The binder covers a patch on a Nudix hydrolase domain-containing protein from Haloarculaceae, where several loops and a strand tryptophan lie beside charged helical residues. It is a helical minibinder of 89 residues.

Target sequence: MGRRTLVLVVREDGRFDCRVAHWGVDADPFAQSRPLGSAWSAATVRELLDATFEQVLVCDGSVRRYCVCWLDPRLADPGDVALARTDDPAALRAWWVEEKSRACEAVRSGAAETVRAELLAALRERTDAVHLPDDAPFLRGAR

Starting binder sequence: NIFMTREDIAISVYRLMWDNGVKDYEFREKVIDSVLEKYLEKGRSDLTIEELEKIFIDGMKEVKKKNKDKAKIVDNLIEALKKHKEYLQ

Predicted structure:
Amino acid sequence: MGRRTLVLVVREDGRFDCRVAHWGVDADPFAQSRPLGSAWSAATVRELLDATFEQVLVCDGSVRRYCVCWLDPRLADPGDVALARTDDPAALRAWWVEEKSRACEAVRSGAAETVRAELLAALRERTDAVHLPDDAPFLRGAR
Amino acid sequence: NIFMTREDIAISVYRLMWDNGVKDYEFREKVIDSVLEKYLEKGRSDLTIEELEKIFIDGMKEVKKKNKDKAKIVDNLIEALKKHKEYLQ
Repeated sequence: MGRRTLVLVVREDGRFDCRVAHWGVDADPFAQSRPLGSAWSAATVRELLDATFEQVLVCDGSVRRYCVCWLDPRLADPGDVALARTDDPAALRAWWVEEKSRACEAVRSGAAETVRAELLAALRERTDAVHLPDDAPFLRGAR
Repeated sequence: NIFMTREDIAISVYRLMWDNGVKDYEFREKVIDSVLEKYLEKGRSDLTIEELEKIFIDGMKEVKKKNKDKAKIVDNLIEALKKHKEYLQ
């Protein structure tokens, strides 16, 4: 199963029309994706978002691209993700695979929280805009 | 041939289990660990879909042997994988 791209079309009222793409999105998010649901709250989107997505596109008059980076070095909690802004998703993905591989090996020696913190710190050094789902500006709603 | 990272394998197992109603965190970790162990035993990362399917099934069978109370659940996961090879891509 190919990794999915989640497309978030931001409505004027701050809710989301959500679409999904299975084969990547490189030019036209609407033509390359299919509807998933309409008028969803930020809370619903936060609950949907997990490591089974490869990328998130946020469409609010412009298109912003984020890679989904699975932070949990134990590979147990797929909801433990970061969104990393990038114009070159292939390069970030290649780098992340190497960093995550080292993190997964390191956690075998027992320091999972430290390893996770180092992984997140490395991601933040690699790219300027890294958000956890609770901290992402476009996902800050209780609704 | 297919190349899967550790993350790719873990996500495939997670999706298979979630789609089939298996939400137990500790059990999922056991299945992921067992499949990863079988994958690493191959010593190659360039495998056919058939080789990957065998790795997943062998890993799940190992879990079944060690967790008899979950045997029916594992059988259902193996059958689902055989019907839906897209989890291996």

All structures and binding effects described here are computed predictions, not experimental findings. Each trial mutates the best binder so far, called the reference, and is compared with it.

## Trial 1: Glu7

Mutating glutamate 7 to methionine greatly loosens the predicted grip. In the binder's first helix, Glu7 forms salt bridges with target Arg93 and Lys100, hydrogen-bonds to Trp96 and rests against Trp70. Methionine cannot replace the charge pairing, and the variant has no reliable placement.

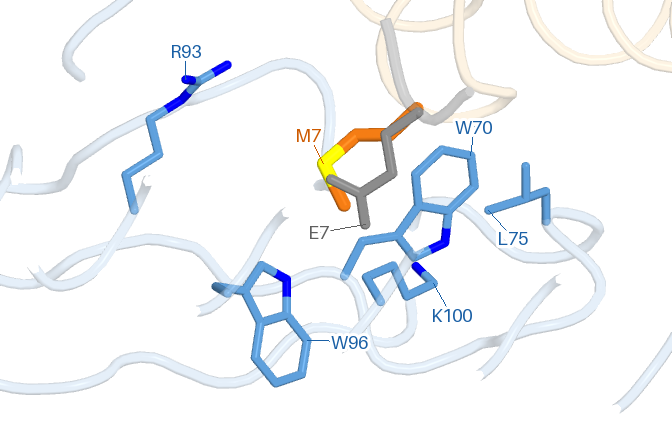
Glutamate 7 (gray) to methionine (orange), with target residues including Trp70, Arg93 and Lys100 in blue. Here and below, any dashes link polar atoms that lie close in one sampled model; the text follows the consensus of the predictions, so the two can differ.

## Trial 2: Glu7 and Glu29

If glutamate 7 to methionine and glutamate 29 to lysine are introduced together, the prediction is severe impairment. Both glutamates pair with basic target residues, Glu29 with Arg74. No dependable complex emerges, but Met7 alone does the same, so Lys29 cannot be judged.

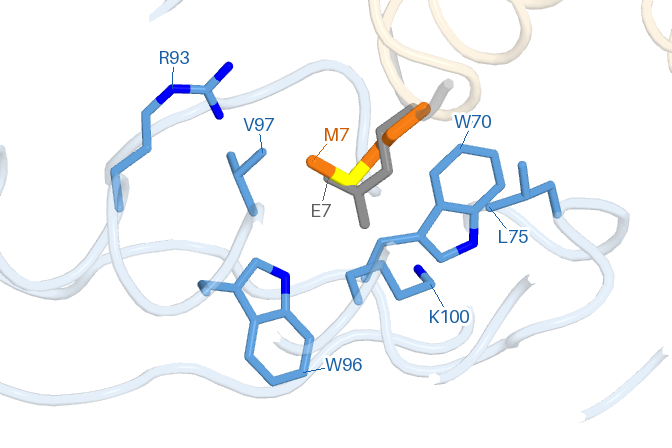
Glutamate 7 to methionine, with target Trp70, Arg93 and Lys100.

## Trial 3: Glu7

For glutamate 7 to glutamine, the computed call on binding is strongly unfavorable. Glutamine retains the size and can hydrogen-bond, yet the binder's placement becomes uncertain. This suggests that the negative charge itself matters.

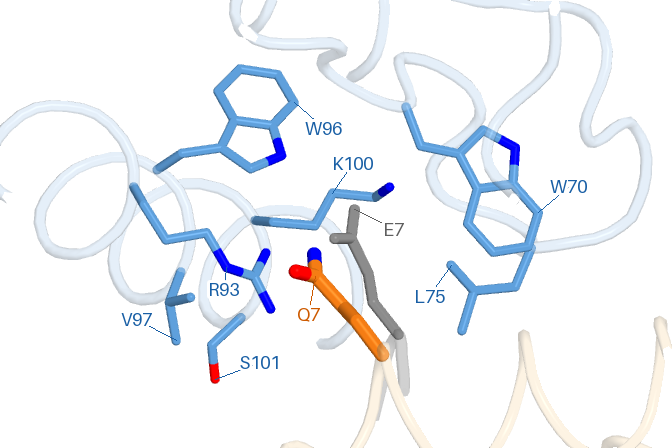
Glutamate 7 to glutamine, overlaid on the reference pose, with target Arg93, Trp96 and Lys100.

## Trial 4: Tyr14

With tyrosine 14 to arginine, the modelled grip loosens sharply. The binder's ring lies against target Thr52 and Pro78. A flexible, charged side chain probably fits that surface poorly, and no convincing pose is found.

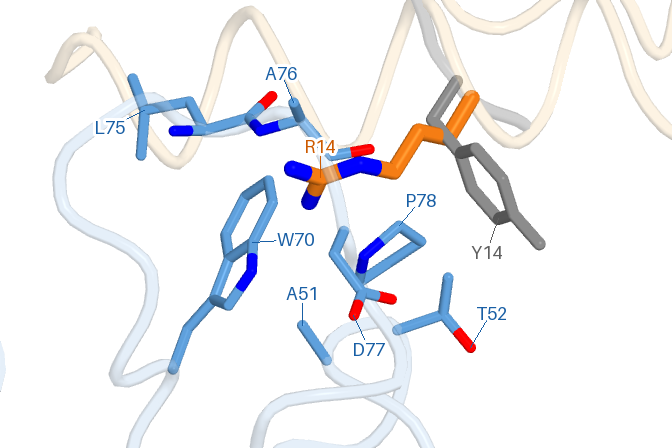
Tyrosine 14 to arginine, overlaid on the reference pose, with target Thr52 and Pro78.

## Trial 5: Glu29 and Lys61

If glutamate 29 to proline is combined with lysine 61 to glutamate, binding is expected to change little. Pro29 still touches target Ala76 but gives up the salt bridge to Arg74, which therefore seems dispensable. Binder position 61 makes no lasting contact in either form. Neither mutation is kept.

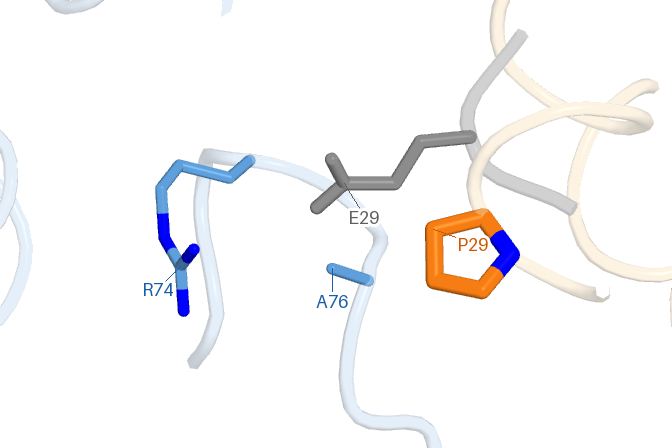
Glutamate 29 to proline, with target Arg74 and Ala76.

## Trial 6: Tyr25

For tyrosine 25 to isoleucine, the predicted effect on binding is neutral. Tyr25, in the binder's second helix, leans on target Ala76, whereas isoleucine makes no consistent contact. The ring apparently contributes little, and the starting design remains the reference.

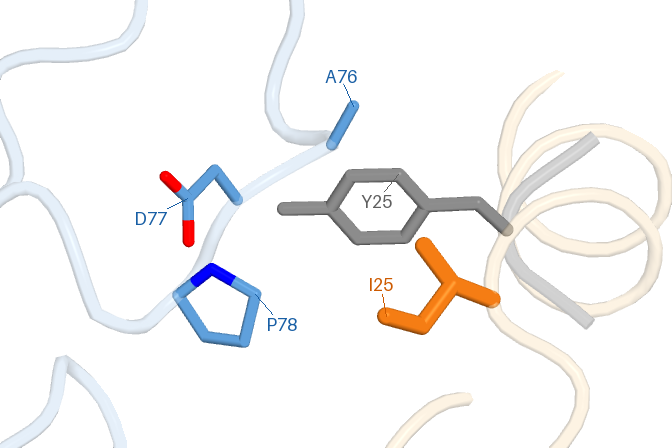
Tyrosine 25 to isoleucine, with target Ala76, Asp77 and Pro78.

## Trial 7: Tyr25 and Glu29

With tyrosine 25 to lysine and glutamate 29 to lysine, the predicted grip tightens, and this variant becomes the reference. Lys25 lets go of target Ala76, while Lys29 stays against it without the Arg74 salt bridge. Binder Glu7 also loses its hydrogen bond to target Trp96. These losses do not explain the gain. Added positive charge near target Asp77 may help, but neither mutation can be credited alone.

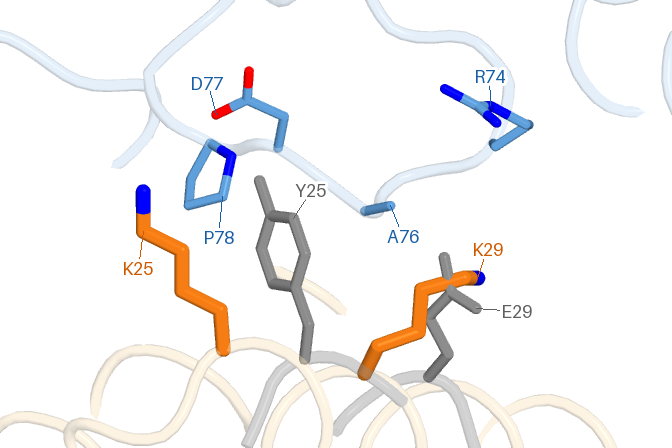
Tyrosine 25 to lysine and glutamate 29 to lysine, with target Arg74, Ala76 and Asp77.

## Trial 8: Arg6 and Glu7

If arginine 6 to lysine accompanies glutamate 7 to leucine, the computed verdict is severe impairment. In the reference, Arg6 pairs with target Glu105, and Glu7 now pairs with target Arg3 and Lys100. The variant cannot be placed reliably. Lysine preserves its position's charge, making leucine the likelier cause.

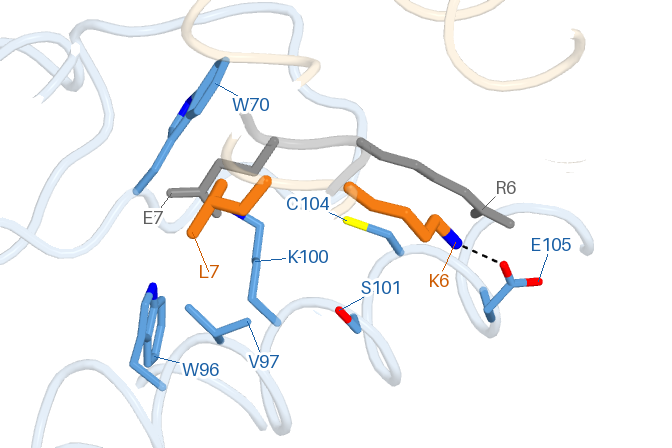
Arginine 6 to lysine and glutamate 7 to leucine, with target Trp70, Lys100 and Glu105.

## Trial 9: Arg15

For arginine 15 to methionine, the modelled call is neutral. Methionine preserves packing with target Met1 and Thr52 and removes a positive charge near Arg4, while binder Glu86 loses its packing against Met1. Any relief of repulsion brings no evident net benefit, and Arg15 stays.

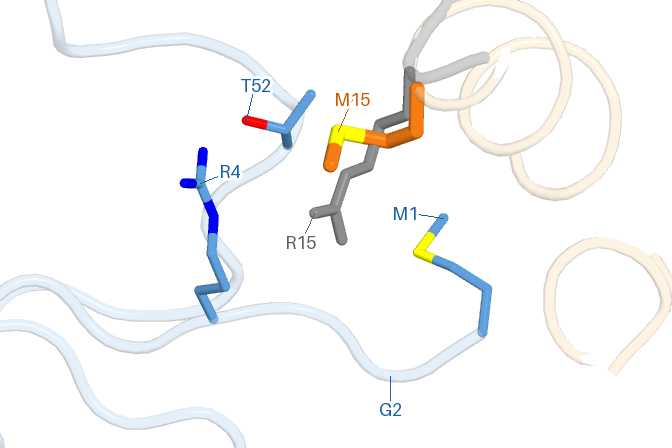
Arginine 15 to methionine, with target Met1, Arg4 and Thr52.

## Trial 10: Glu7

With glutamate 7 to leucine alone, the expected grip loosens greatly. Leucine cannot pair with target Arg3 or Lys100, and no trustworthy pose results. This mutation is sufficient to account for trial 8.

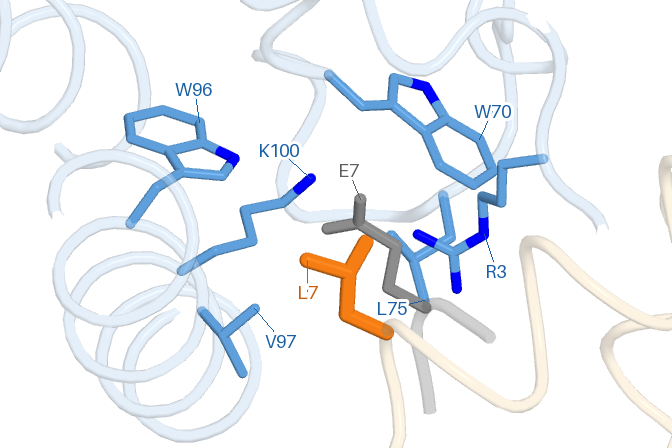
Glutamate 7 to leucine, with target Arg3, Trp70 and Lys100.

## Trial 11: Ile11

If isoleucine 11 to histidine is introduced, binding is predicted to suffer badly. Binder Ile11 nestles against target Arg3, Thr52 and Trp70. A polar ring probably suits this site less than a branched hydrocarbon does, and the variant's position is unresolved.

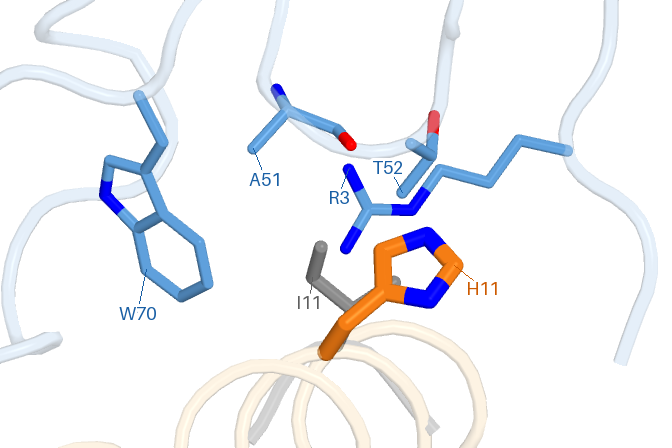
Isoleucine 11 to histidine, with target Arg3, Thr52 and Trp70.

## Trial 12: Glu7

Glutamate 7 to methionine is evaluated on the current reference, and the computed call is strongly unfavorable. Without the carboxylate that pairs with target Arg3 and Lys100, the binder again lacks a credible pose. Its lysines at positions 25 and 29 do not compensate.

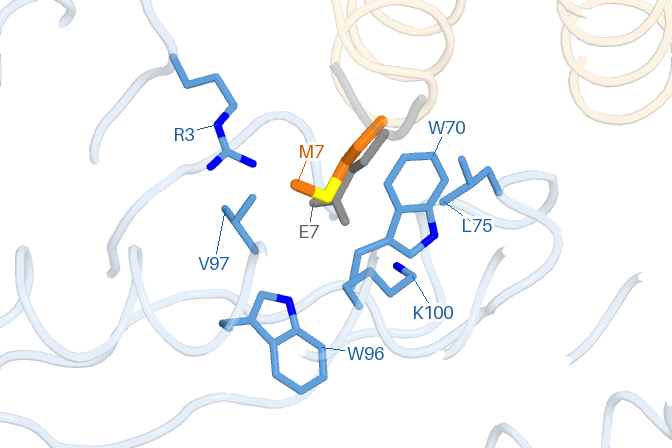
Glutamate 7 to methionine, with target Arg3, Trp70 and Lys100.

## Trial 13: Trp18

Mutating tryptophan 18 to lysine tightens the modelled grip. Despite its bulk, binder Trp18 has no stable contact with the target, whereas lysine forms a salt bridge with target Asp50. This new charge pair plausibly explains the gain, and Lys18 joins the reference.

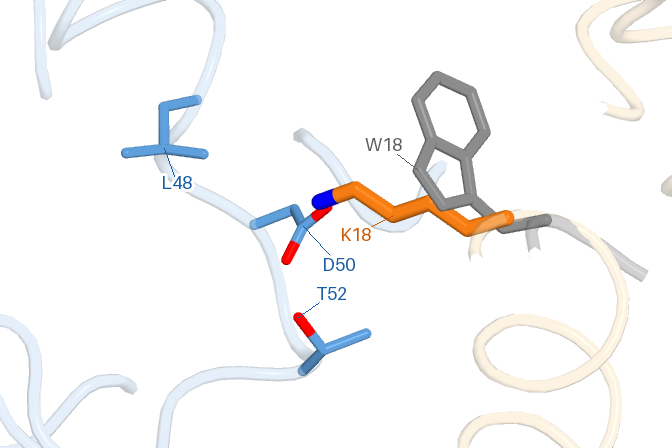
Tryptophan 18 to lysine, with target Leu48, Asp50 and Thr52.

## Trial 14: Arg6

If arginine 6 to alanine is introduced, the prediction is essentially no change. Binder Arg6 pairs with target Glu105 but also lies near Arg108, so losing both attraction and repulsion may balance out. Alanine only grazes target Leu75 and Arg108, which gain contacts with binder Leu36 and Leu40, respectively. The reference stands.

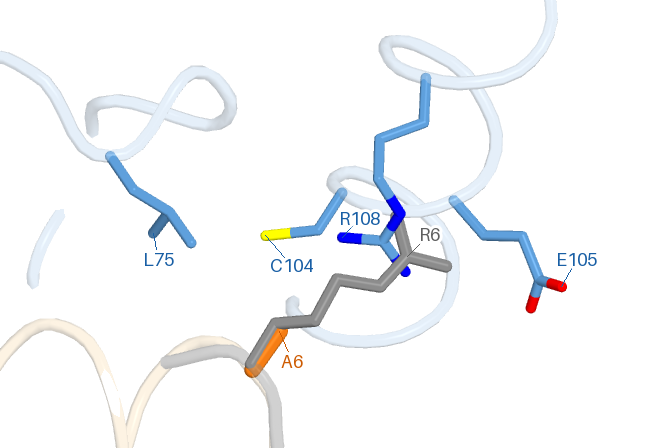
Arginine 6 to alanine, with target Leu75, Glu105 and Arg108.

## Trial 15: Ile11

For isoleucine 11 to phenylalanine, the predicted effect on binding is unfavorable. The ring retains contact with target Ala51, Thr52 and Trp70 and reaches Arg3, but the binder shifts. Its Lys29 gains a salt bridge to target Asp77, while its Arg6 and Glu7 lose theirs to Glu105 and Lys100. The extra bulk seems to displace the first helix, and Ile11 is retained.

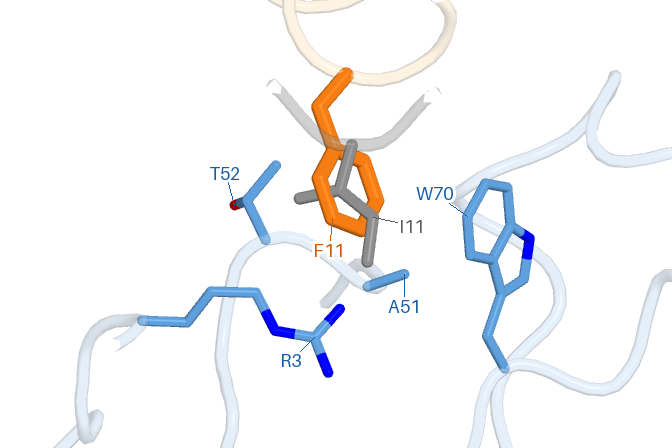
Isoleucine 11 to phenylalanine, with target Arg3, Ala51, Thr52 and Trp70.

## Trial 16: Asp33

With aspartate 33 to threonine, the computed grip tightens greatly, giving a new reference. Asp33 has no persistent contact, and threonine merely brushes target Ala76, but the binder repositions. Its Ile11, Lys29 and Ile32 gain packing against target Pro78, Asp77 and Ala76, respectively, while its Ala10, Arg15 and Glu86 lose packing against Leu75, Arg4 and Met1. Removing a negative charge may let the second helix settle against the target loop bearing Asp77.

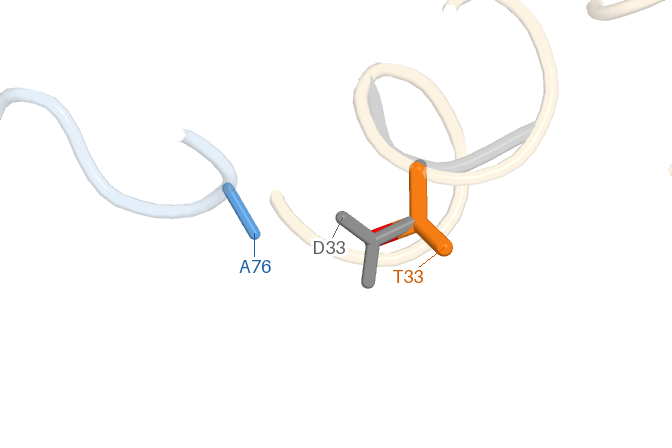
Aspartate 33 to threonine, with target Ala76 and the previous binder overlaid on the new pose.

## Trial 17: Ile11 and Tyr14

If isoleucine 11 to tyrosine is paired with tyrosine 14 to serine, the modelled verdict is severe impairment. Tyr11 leaves target Ala51, Trp70 and Pro78 for Met1, Arg3 and a hydrogen bond to the Gly2 backbone. Ser14 loses the hydrogen bond to target Asp50 and only skims Thr52, Trp70 and Pro78. Poorer central packing is a likely cause, though the two effects cannot be separated.

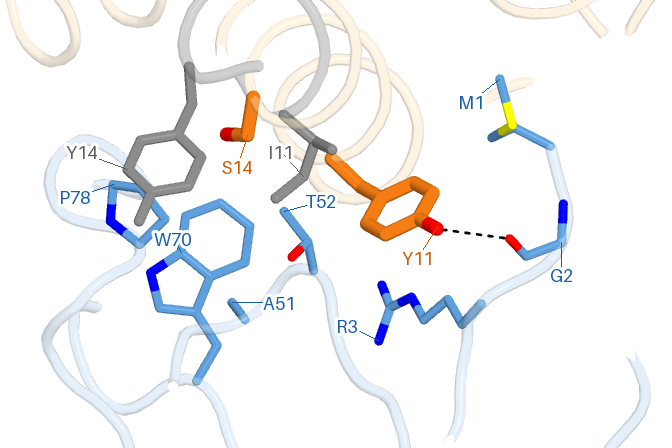
Isoleucine 11 to tyrosine and tyrosine 14 to serine, with target Gly2, Thr52, Trp70 and Pro78.

## Trial 18: Arg6

For arginine 6 to glutamine, the computed call is neutral. Binder Arg6 now sits near target Arg108 without a salt bridge. Glutamine removes the like charge but touches target Leu75 and Arg108 only lightly, consistent with a peripheral role. It is not kept.

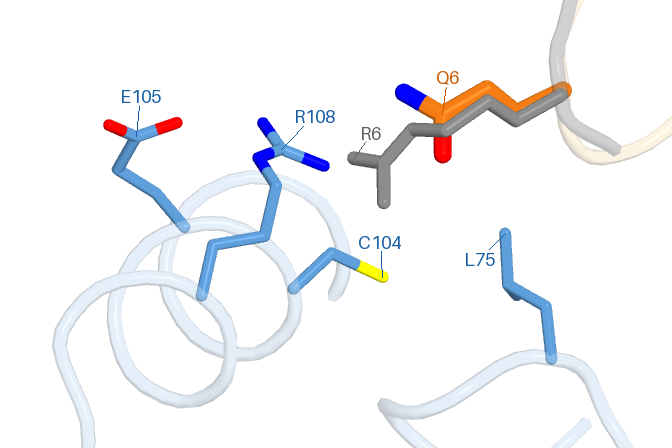
Arginine 6 to glutamine, with target Leu75, Glu105 and Arg108.

## The best design and what the target favors

The best design is that of trial 16, predicted to bind far better than the start. It carries tryptophan 18 to lysine, tyrosine 25 to lysine, glutamate 29 to lysine and aspartate 33 to threonine.

Final binder sequence: NIFMTREDIAISVYRLMKDNGVKDKEFRKKVITSVLEKYLEKGRSDLTIEELEKIFIDGMKEVKKKNKDKAKIVDNLIEALKKHKEYLQ

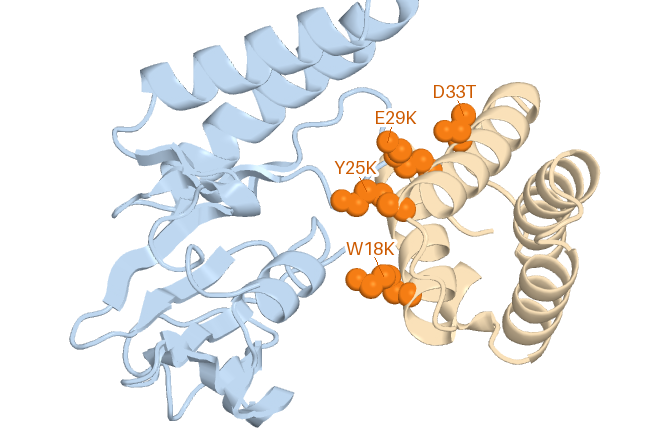
The final complex, with the target pale blue, the binder pale orange and side chains that differ from the start as orange spheres.

On the binder's first helix, the predictions favor glutamate at position 7, a branched aliphatic isoleucine at 11 against target Trp70, an aromatic tyrosine at 14 over target Thr52 and Pro78, and lysine at 18 opposite target Asp50. The preference for Glu7 comes from earlier poses with salt bridges; in the final model it simply rests against target Trp70 and Leu75.

On the second helix, they favor threonine over aspartate at 33 and lysines at 25 and 29 taken together, with binder Lys29, Ile32 and Leu36 covering the target loop from Leu75 to Pro78. Binder positions 6 and 15 tolerate the single mutations tried. The predictions argue against uncharged residues at 7, rings at 11 and loss of the ring at 14.